Target: D,D-heptose 1,7-bisphosphate phosphatase from Paenibacillus.

Target sequence: MTTYDYPPIQAIFIDRDGTIGGTDEIRYPGELELYHGVEESIRKLSGQGIQLFGFTNQPGITNGKSTIKAFQQEMRLFGIEHTYVCPHPAEAQCECRKPRPTMLKQAALEHDLNLERCIVIGDRWSDMTAARAAGCLCILVLTGAGIESLEENRTRWEALEADFLATDFNAAVQWILQIREKPIEDIIIRQACAEDAPRLLELHRALDRESTYMLYNPGERKTTLGGQARFIDQLKATSNSSIWIAEHRGKIIGHLTVIGGTAERIRHRASIVIGIRQAHTGQGIGKKLMSAMEEWRSTADITRLELTVMSHDYNAIALYHKVGFKQEGIKPKSLLVNGTYVDEFIMGKLYEDNNKSSLTL

Starting minibinder sequence: DDDFDSLEEAFDAVKGVKDKEALKELIKKLMKKTKDEEDKDIFQFFLDFLNSSGHGSDLMFAIFVDFFANLLEDIYERRKKR

This is the structural model for those sequences.
Amino acid sequence: MTTYDYPPIQAIFIDRDGTIGGTDEIRYPGELELYHGVEESIRKLSGQGIQLFGFTNQPGITNGKSTIKAFQQEMRLFGIEHTYVCPHPAEAQCECRKPRPTMLKQAALEHDLNLERCIVIGDRWSDMTAARAAGCLCILVLTGAGIESLEENRTRWEALEADFLATDFNAAVQWILQIREKPIEDIIIRQACAEDAPRLLELHRALDRESTYMLYNPGERKTTLGGQARFIDQLKATSNSSIWIAEHRGKIIGHLTVIGGTAERIRHRASIVIGIRQAHTGQGIGKKLMSAMEEWRSTADITRLELTVMSHDYNAIALYHKVGFKQEGIKPKSLLVNGTYVDEFIMGKLYEDNNKSSLTL
Amino acid sequence: DDDFDSLEEAFDAVKGVKDKEALKELIKKLMKKTKDEEDKDIFQFFLDFLNSSGHGSDLMFAIFVDFFANLLEDIYERRKKR
């Protein structure tokens, strides 16, 4: 079993536009308005002895709109000692512009950094790509272009994922300060809310990459953050549906989706779908998700749970038996996976409520 | 016309689908006709969910059909109030 240990953090590379202030559009020195709390967050990082670097693409410099020195001076006023600036337009195909990792590698040589102990914080897919190419950890912030990076630009970094999705720079800093300790075994089990949509959608994308049982190839999922959030809200609008999530250090690593019948004759039934990251299988997370849901199900008036499971998934079948599911049938040739037919078992679990089912006279 | 002219017509279309593939085709048709981006977003979610679930249980399908029909009702009621 592999634990999620992060090495002591040596340095952080901080993108400018859309990450610490402004928008996803370029703001020249003197025009950038910092987001609330950014200066305090920078001071917290410096107070921990962490080196801070800026790294930014600034194509307006070639057109005389500003200078490298002006951006560097501005970033120093924010408390960021050294800033790497690519002044080239995208069409120049220079060696330094993100998503190339060149500025990160240059900083590592000049400041004797181990990039595996460094973190990149940015709002764009190109920040994430540069970080991974350099061997850094990476945090995507959802300010600036962050939403676009998870939606219309997700295909530009499809095979990659951020280590953390932060609502803003301050949340990214809080996460960094928390990961300095050795991971504890604490897995938080809770119901999802609409704000979980970015992290839950990233879980689904990861499960697409990890599973050979899915019908999708990686990259075929086109769900937007809005669609994911609306689905969560749609489930929560009923009393017999929800999504349970397993969270480890702010990252969603598993889910159990419960969908109850809406018609009166089937409101007592719920179908479930479960998915757990491969790195976290075999750690009892499925059982924890099920236990949390089962504590809730009586208040939701659910008396029948049902699921399907592939006939060769012996570990899942054993788990479902241990928690009281019984096989109710077989669906022969239920799936076609990589050219091979797969049978599914139908499993159900019944509950008795000691309620007002006595005779009426 | 974006999609169906009435809630009853939408319900009849949903009831007429007999399997997961027919439901996917109905959702694709709805997505092409609808102009509301939020409605497109949730339809896209359901399409992706049906593809990613991988479990073709008739019980799962029947509950999805029921849930999707309820979503359509909510959409049509919201459009009346606009």

All structures and binding outcomes here were predicted from modelled interfaces, not measured.

## Step 1: Positions 39, 45 and 48

Swapping binder Asp39 to Tyr, Phe45 to Gln and Asp48 to Ser was predicted to weaken binding greatly. In the starting design, which remained the template, Asp39 formed a salt bridge with target Arg230, Phe45 lay against target Gly227 and Phe231, and Asp48 hydrogen-bonded to the target backbone at Lys222 and Thr223. The variant could not be placed reliably, perhaps because helix 3 lost charged and aromatic anchors together.

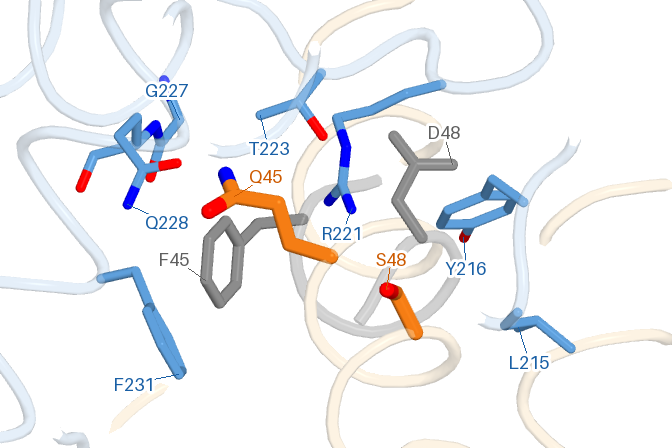
Phe45 to Gln and Asp48 to Ser near target Tyr216, Thr223 and Phe231, with old side chains gray, new ones orange and target residues blue. Each close-up shows one of several predicted models, with close polar atoms joined by dashes; some don't hold up in repeat predictions, and the text doesn't count them.

## Step 2: Positions 38, 63 and 64

With binder Glu38 to Asp, Ile63 to Val and Phe64 to His, the modelled interaction got much weaker, and its geometry became uncertain. Glu38 had bonded to target Arg230 through its backbone, which Asp could also supply. Ile63 and Phe64 had both touched target Ile259, so reduced hydrophobic coverage there seemed the likelier cause.

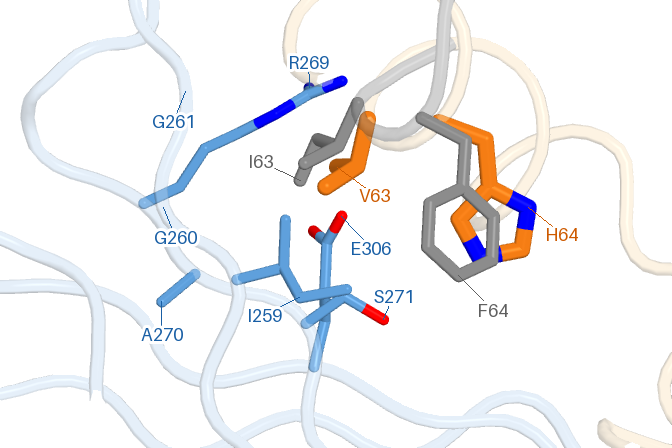
Ile63 to Val and Phe64 to His beside target Ile259 and Ala270.

## Step 3: Positions 44, 58 and 63

The binder carrying Gln44 to Ser, Asp58 to Pro and Ile63 to Lys badly underperformed in silico and found no dependable pose. Gln44 had rested on target Lys222, Asp58 had paired with target Lys331, and Ile63 had met target Ile259 and Ala270. Losing the salt bridge or bringing a charge to that nonpolar patch could each have been costly.

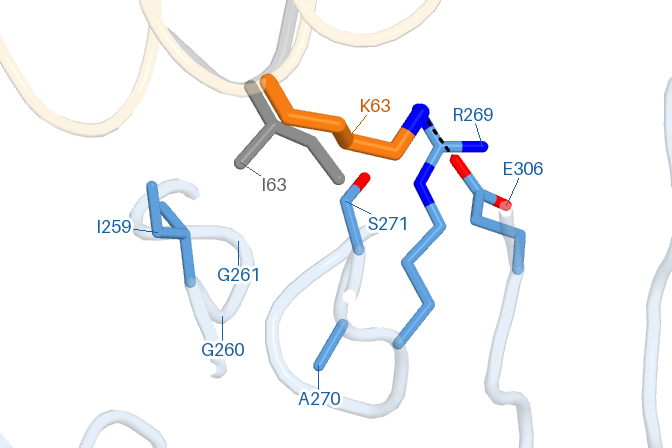
Ile63 to Lys near target Ile259, Arg269 and Ala270.

## Step 4: Positions 20 and 57

Binder swaps Lys20 to Leu and Ser57 to Asp were predicted to weaken binding sharply, leaving the docking unresolved. Lys20, on helix 2, had made no lasting target contact, whereas loop residue Ser57 sat against target Thr308. A carboxylate may have fitted poorly there, though an effect of Leu20 on the binder's fold could not be excluded.

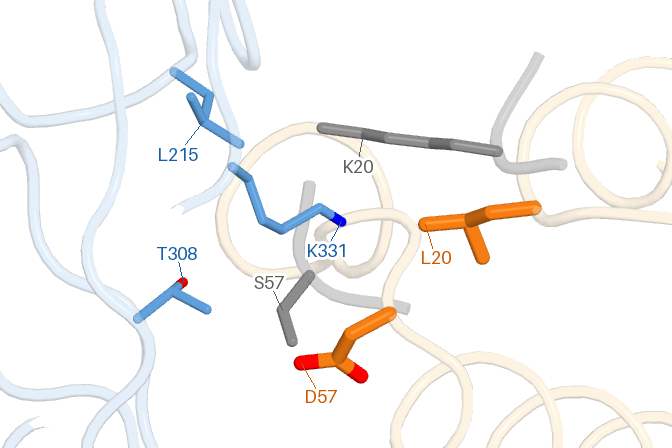
Ser57 to Asp and Lys20 to Leu, shown with target Leu215, Thr308 and Lys331.

## Step 5: Positions 41, 54 and 55

Changing binder Asp41 to Leu, Gly54 to Met and His55 to Asn made the modelled interaction far weaker. Asp41 had hydrogen-bonded to target Thr224, and His55 to target Glu344. A leucine side chain cannot form such bonds, and replacing glycine restricts a loop, but without a trustworthy pose both explanations stayed tentative.

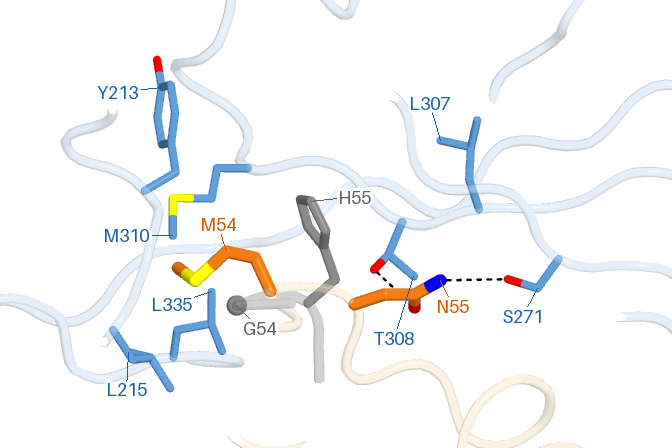
His55 to Asn and Gly54 to Met near target Leu215, Thr308 and Leu335.

## Step 6: Positions 48 and 57

Together, binder Asp48 to Asn and Ser57 to Asn underperformed the template by a wide margin in silico, with no clear placement. Ser57 had touched target Thr308, while Asp48 had bonded to target Tyr216, Thr223 and the Lys222 backbone. A carboxylate accepts hydrogen bonds better than an amide, which may have mattered, although both altered positions had featured in earlier losses.

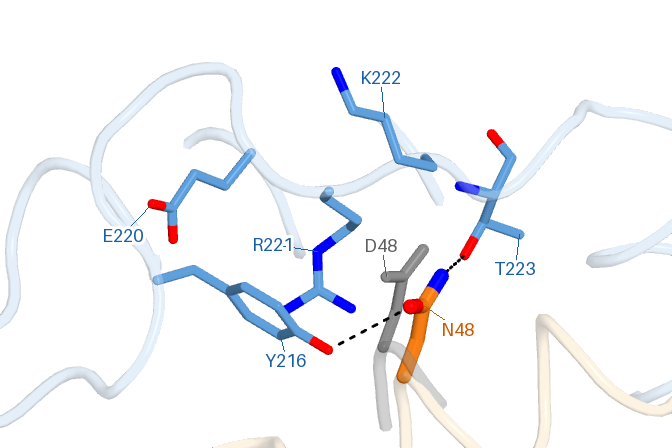
Asp48 to Asn among target Tyr216, Arg221, Lys222 and Thr223.

## Step 7: Positions 24, 52 and 64

Predicted binding weakened steeply after binder swaps Lys24 to Met, Ser52 to Lys and Phe64 to His. Lys24 had no stable target partner, Ser52 had hydrogen-bonded to target Arg221, and Phe64 had covered target Ile259. No reliable complex emerged, but charge repulsion near the arginine and added polarity near the isoleucine were plausible causes.

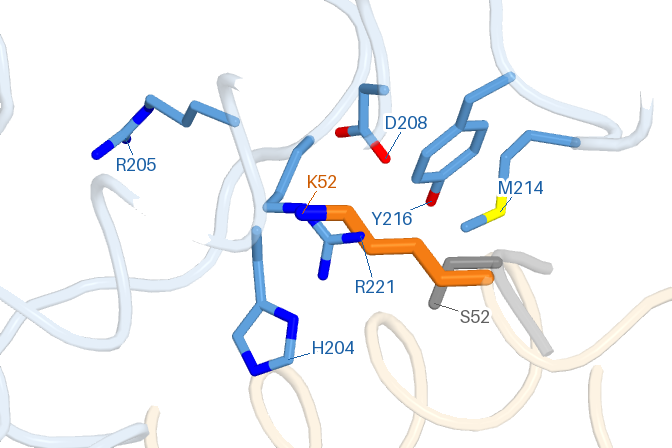
Ser52 to Lys, with the variant overlaid on the template's pose, near target Asp208, Tyr216 and Arg221.

## Step 8: Positions 42 and 54

Binder Ile42 to Phe with Gly54 to Ala left the modelled interaction much weaker. Phe42 kept the contacts with target Arg230 and Phe231 and added Gln234, while binder Phe67 also reached target Phe231. Position 54 only grazed the target before and after. These contacts did not explain the loss.

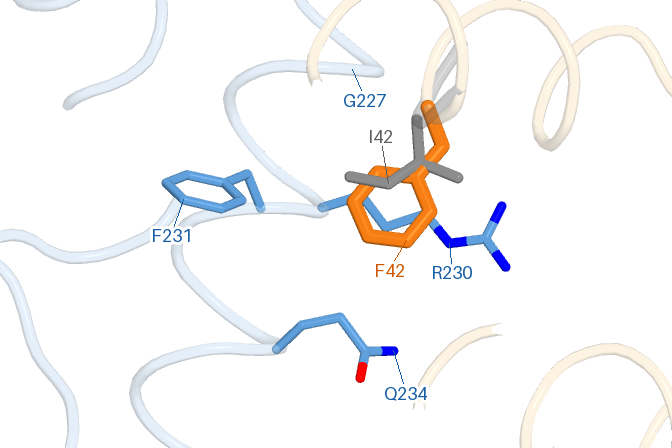
Ile42 to Phe beside target Arg230, Phe231 and Gln234.

## Step 9: Positions 52, 56 and 58

Swapping binder Ser52 to Leu, Gly56 to Ser and Asp58 to Glu was predicted to weaken binding severely and gave no settled pose. Leucine could not reproduce the hydrogen bond from Ser52 to target Arg221. The Gly56 backbone and Asp58 side chain had both held target Lys331, an arrangement that a stiffer loop or longer acid may have disturbed.

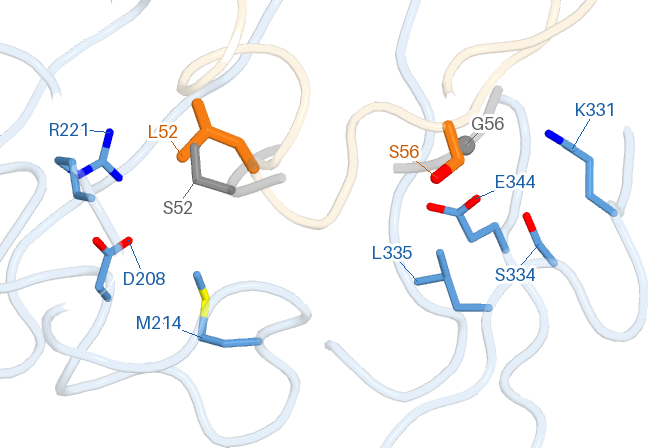
Gly56 to Ser and Ser52 to Leu near target Arg221, Lys331 and Glu344.

## Step 10: Positions 57, 60 and 63

The binder with Ser57 to Gly, Met60 to Phe and Ile63 to Phe outperformed the starting design in silico and became the template. Where Ser57 had simply touched target Thr308, Gly57 made a hydrogen bond between the backbones. Phe60 retained methionine's contacts with target Ser271 and Val273 and added Ile259 and Ile272. Phe63 spread beyond target Ile259 and Ala270 to Gly260, Gly261, Arg269, Ser271 and Glu306.

Elsewhere, binder Ser53 bonded to target Ser211 and binder Leu59 engaged target Leu307 and Thr308, although binder Phe67 left target Ile259. Flat rings probably suited this strand surface with its small residues, but no swap was tested alone.

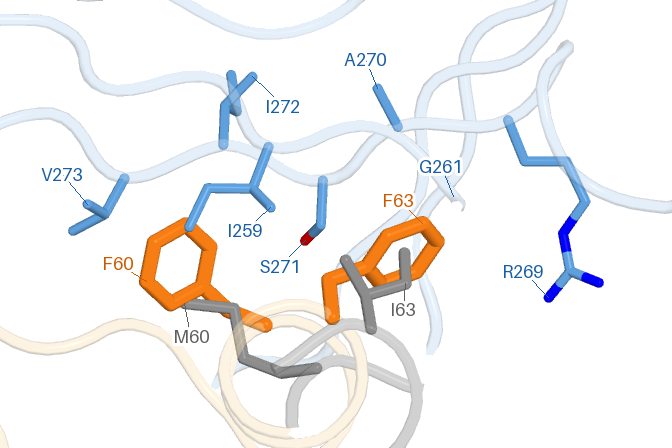
Ile63 to Phe and Met60 to Phe against target Ile259, Ala270, Ser271 and Val273.

## Step 11: Positions 42 and 44

On the new template, binder Ile42 to Gly and Gln44 to Trp made the modelled interaction far weaker. Trp44 stayed on target Lys222, but Gly42 lost target Phe231 and only brushed Arg230. The binder shifted, and despite some fresh contacts, its Glu38 and Asp39 released target Arg230 and its Phe46 left target Phe231. The side chain at 42 may therefore have helped seat helix 3.

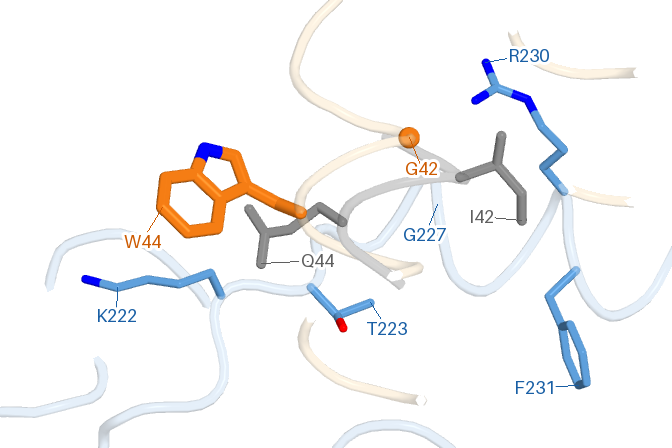
Gln44 to Trp and Ile42 to Gly near target Lys222, Arg230 and Phe231.

## Step 12: Positions 42 and 55

Binder Ile42 to Leu and His55 to Phe were predicted to strengthen binding, and both entered the template. Like isoleucine, Leu42 lay against target Arg230 and Phe231. His55 by then only skimmed target Val273, as did Phe55. Binder Phe67 regained target Ile259, but the unchanged contacts at the swapped positions left the gain largely unexplained.

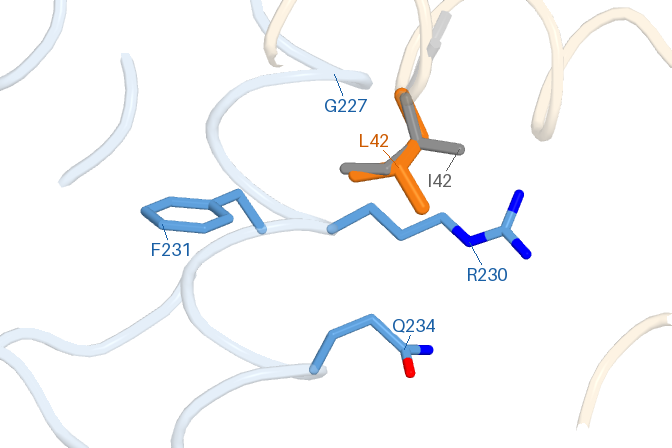
Ile42 to Leu beside target Gly227, Arg230 and Phe231.

## Step 13: Positions 44 and 56

With Gln44 to Ala and Gly56 to Leu, the binder underperformed the template in silico. Ala44 still touched target Lys222, and Leu56 settled against target Val273, which glycine had scarcely reached. The contacts gave no clear cause, though the loop may have needed glycine's flexibility.

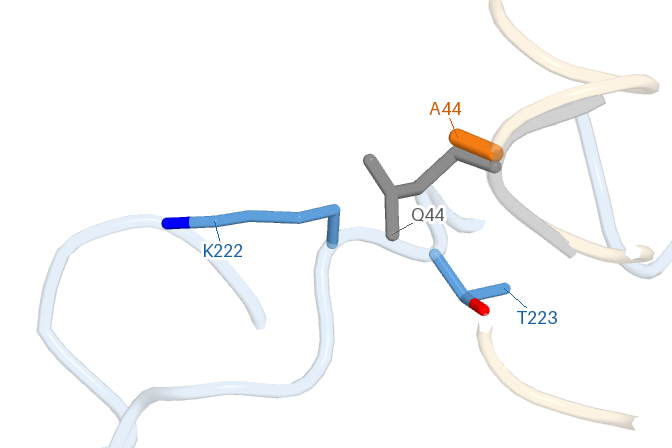
Gln44 to Ala beside target Lys222 and Thr223.

## Step 14: Positions 63 and 64

After binder swaps Phe63 to Gln and Phe64 to Met, the modelled interaction got weaker. Gln63 hydrogen-bonded to the target backbone at Ile259 and Gly260 but gave up most of the ring's footprint. Met64 kept target Ile259 and added Phe231. Binder Phe55 and Phe60 also gained contacts, while binder Asp66 lost its hydrogen bonds to target Thr262 and binder Phe67 left target Ile259. The gains apparently did not offset the losses.

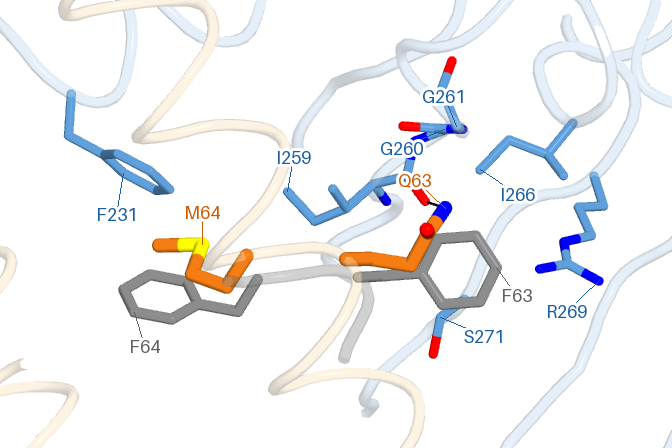
Phe63 to Gln and Phe64 to Met near target Phe231, Ile259 and Gly260.

## The resulting design and its lessons

The best design came from step 12 and far outperformed the start in silico, with a confidently predicted interface. It carried Ile42 to Leu, His55 to Phe, Ser57 to Gly, Met60 to Phe and Ile63 to Phe.

Final sequence: DDDFDSLEEAFDAVKGVKDKEALKELIKKLMKKTKDEEDKDLFQFFLDFLNSSGFGGDLFFAFFVDFFANLLEDIYERRKKR

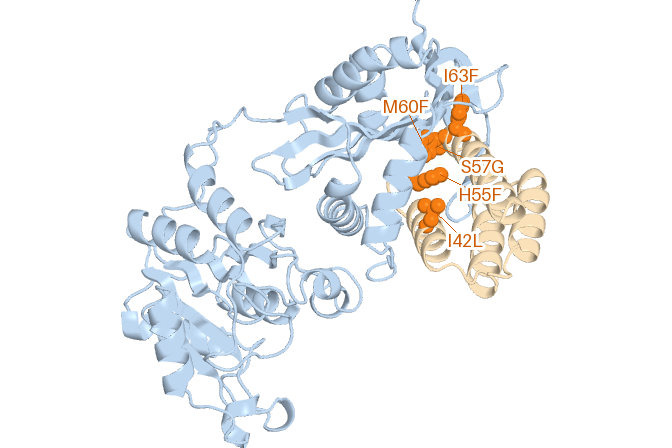
The final complex, with the target pale blue, the binder pale orange and side chains differing from the start as orange spheres.

The predictions favored a binder covering two hydrophobic patches. On binder helix 3, a medium aliphatic residue at 42 joined Phe45 and Phe46 around target Phe231. On helix 4, aromatics at 60, 63, 64 and 67 surrounded target Ile259, while binder Leu59 lay along target Glu306, Leu307 and Thr308. The best model also kept binder aspartates at 39, 41, 48, 58 and 66, facing target Arg230, Thr224, Thr223, Lys331 and Thr262 respectively, and small loop residues: serine at 52 and glycine at 54, 56 and 57.

The predictions argued against smaller or polar residues at binder positions 63 and 64, glycine or phenylalanine at 42, replacing Asp48, and enlarging those small loop residues. Every step combined swaps, so these preferences remained inferences, and added contacts alone did not ensure stronger predicted binding.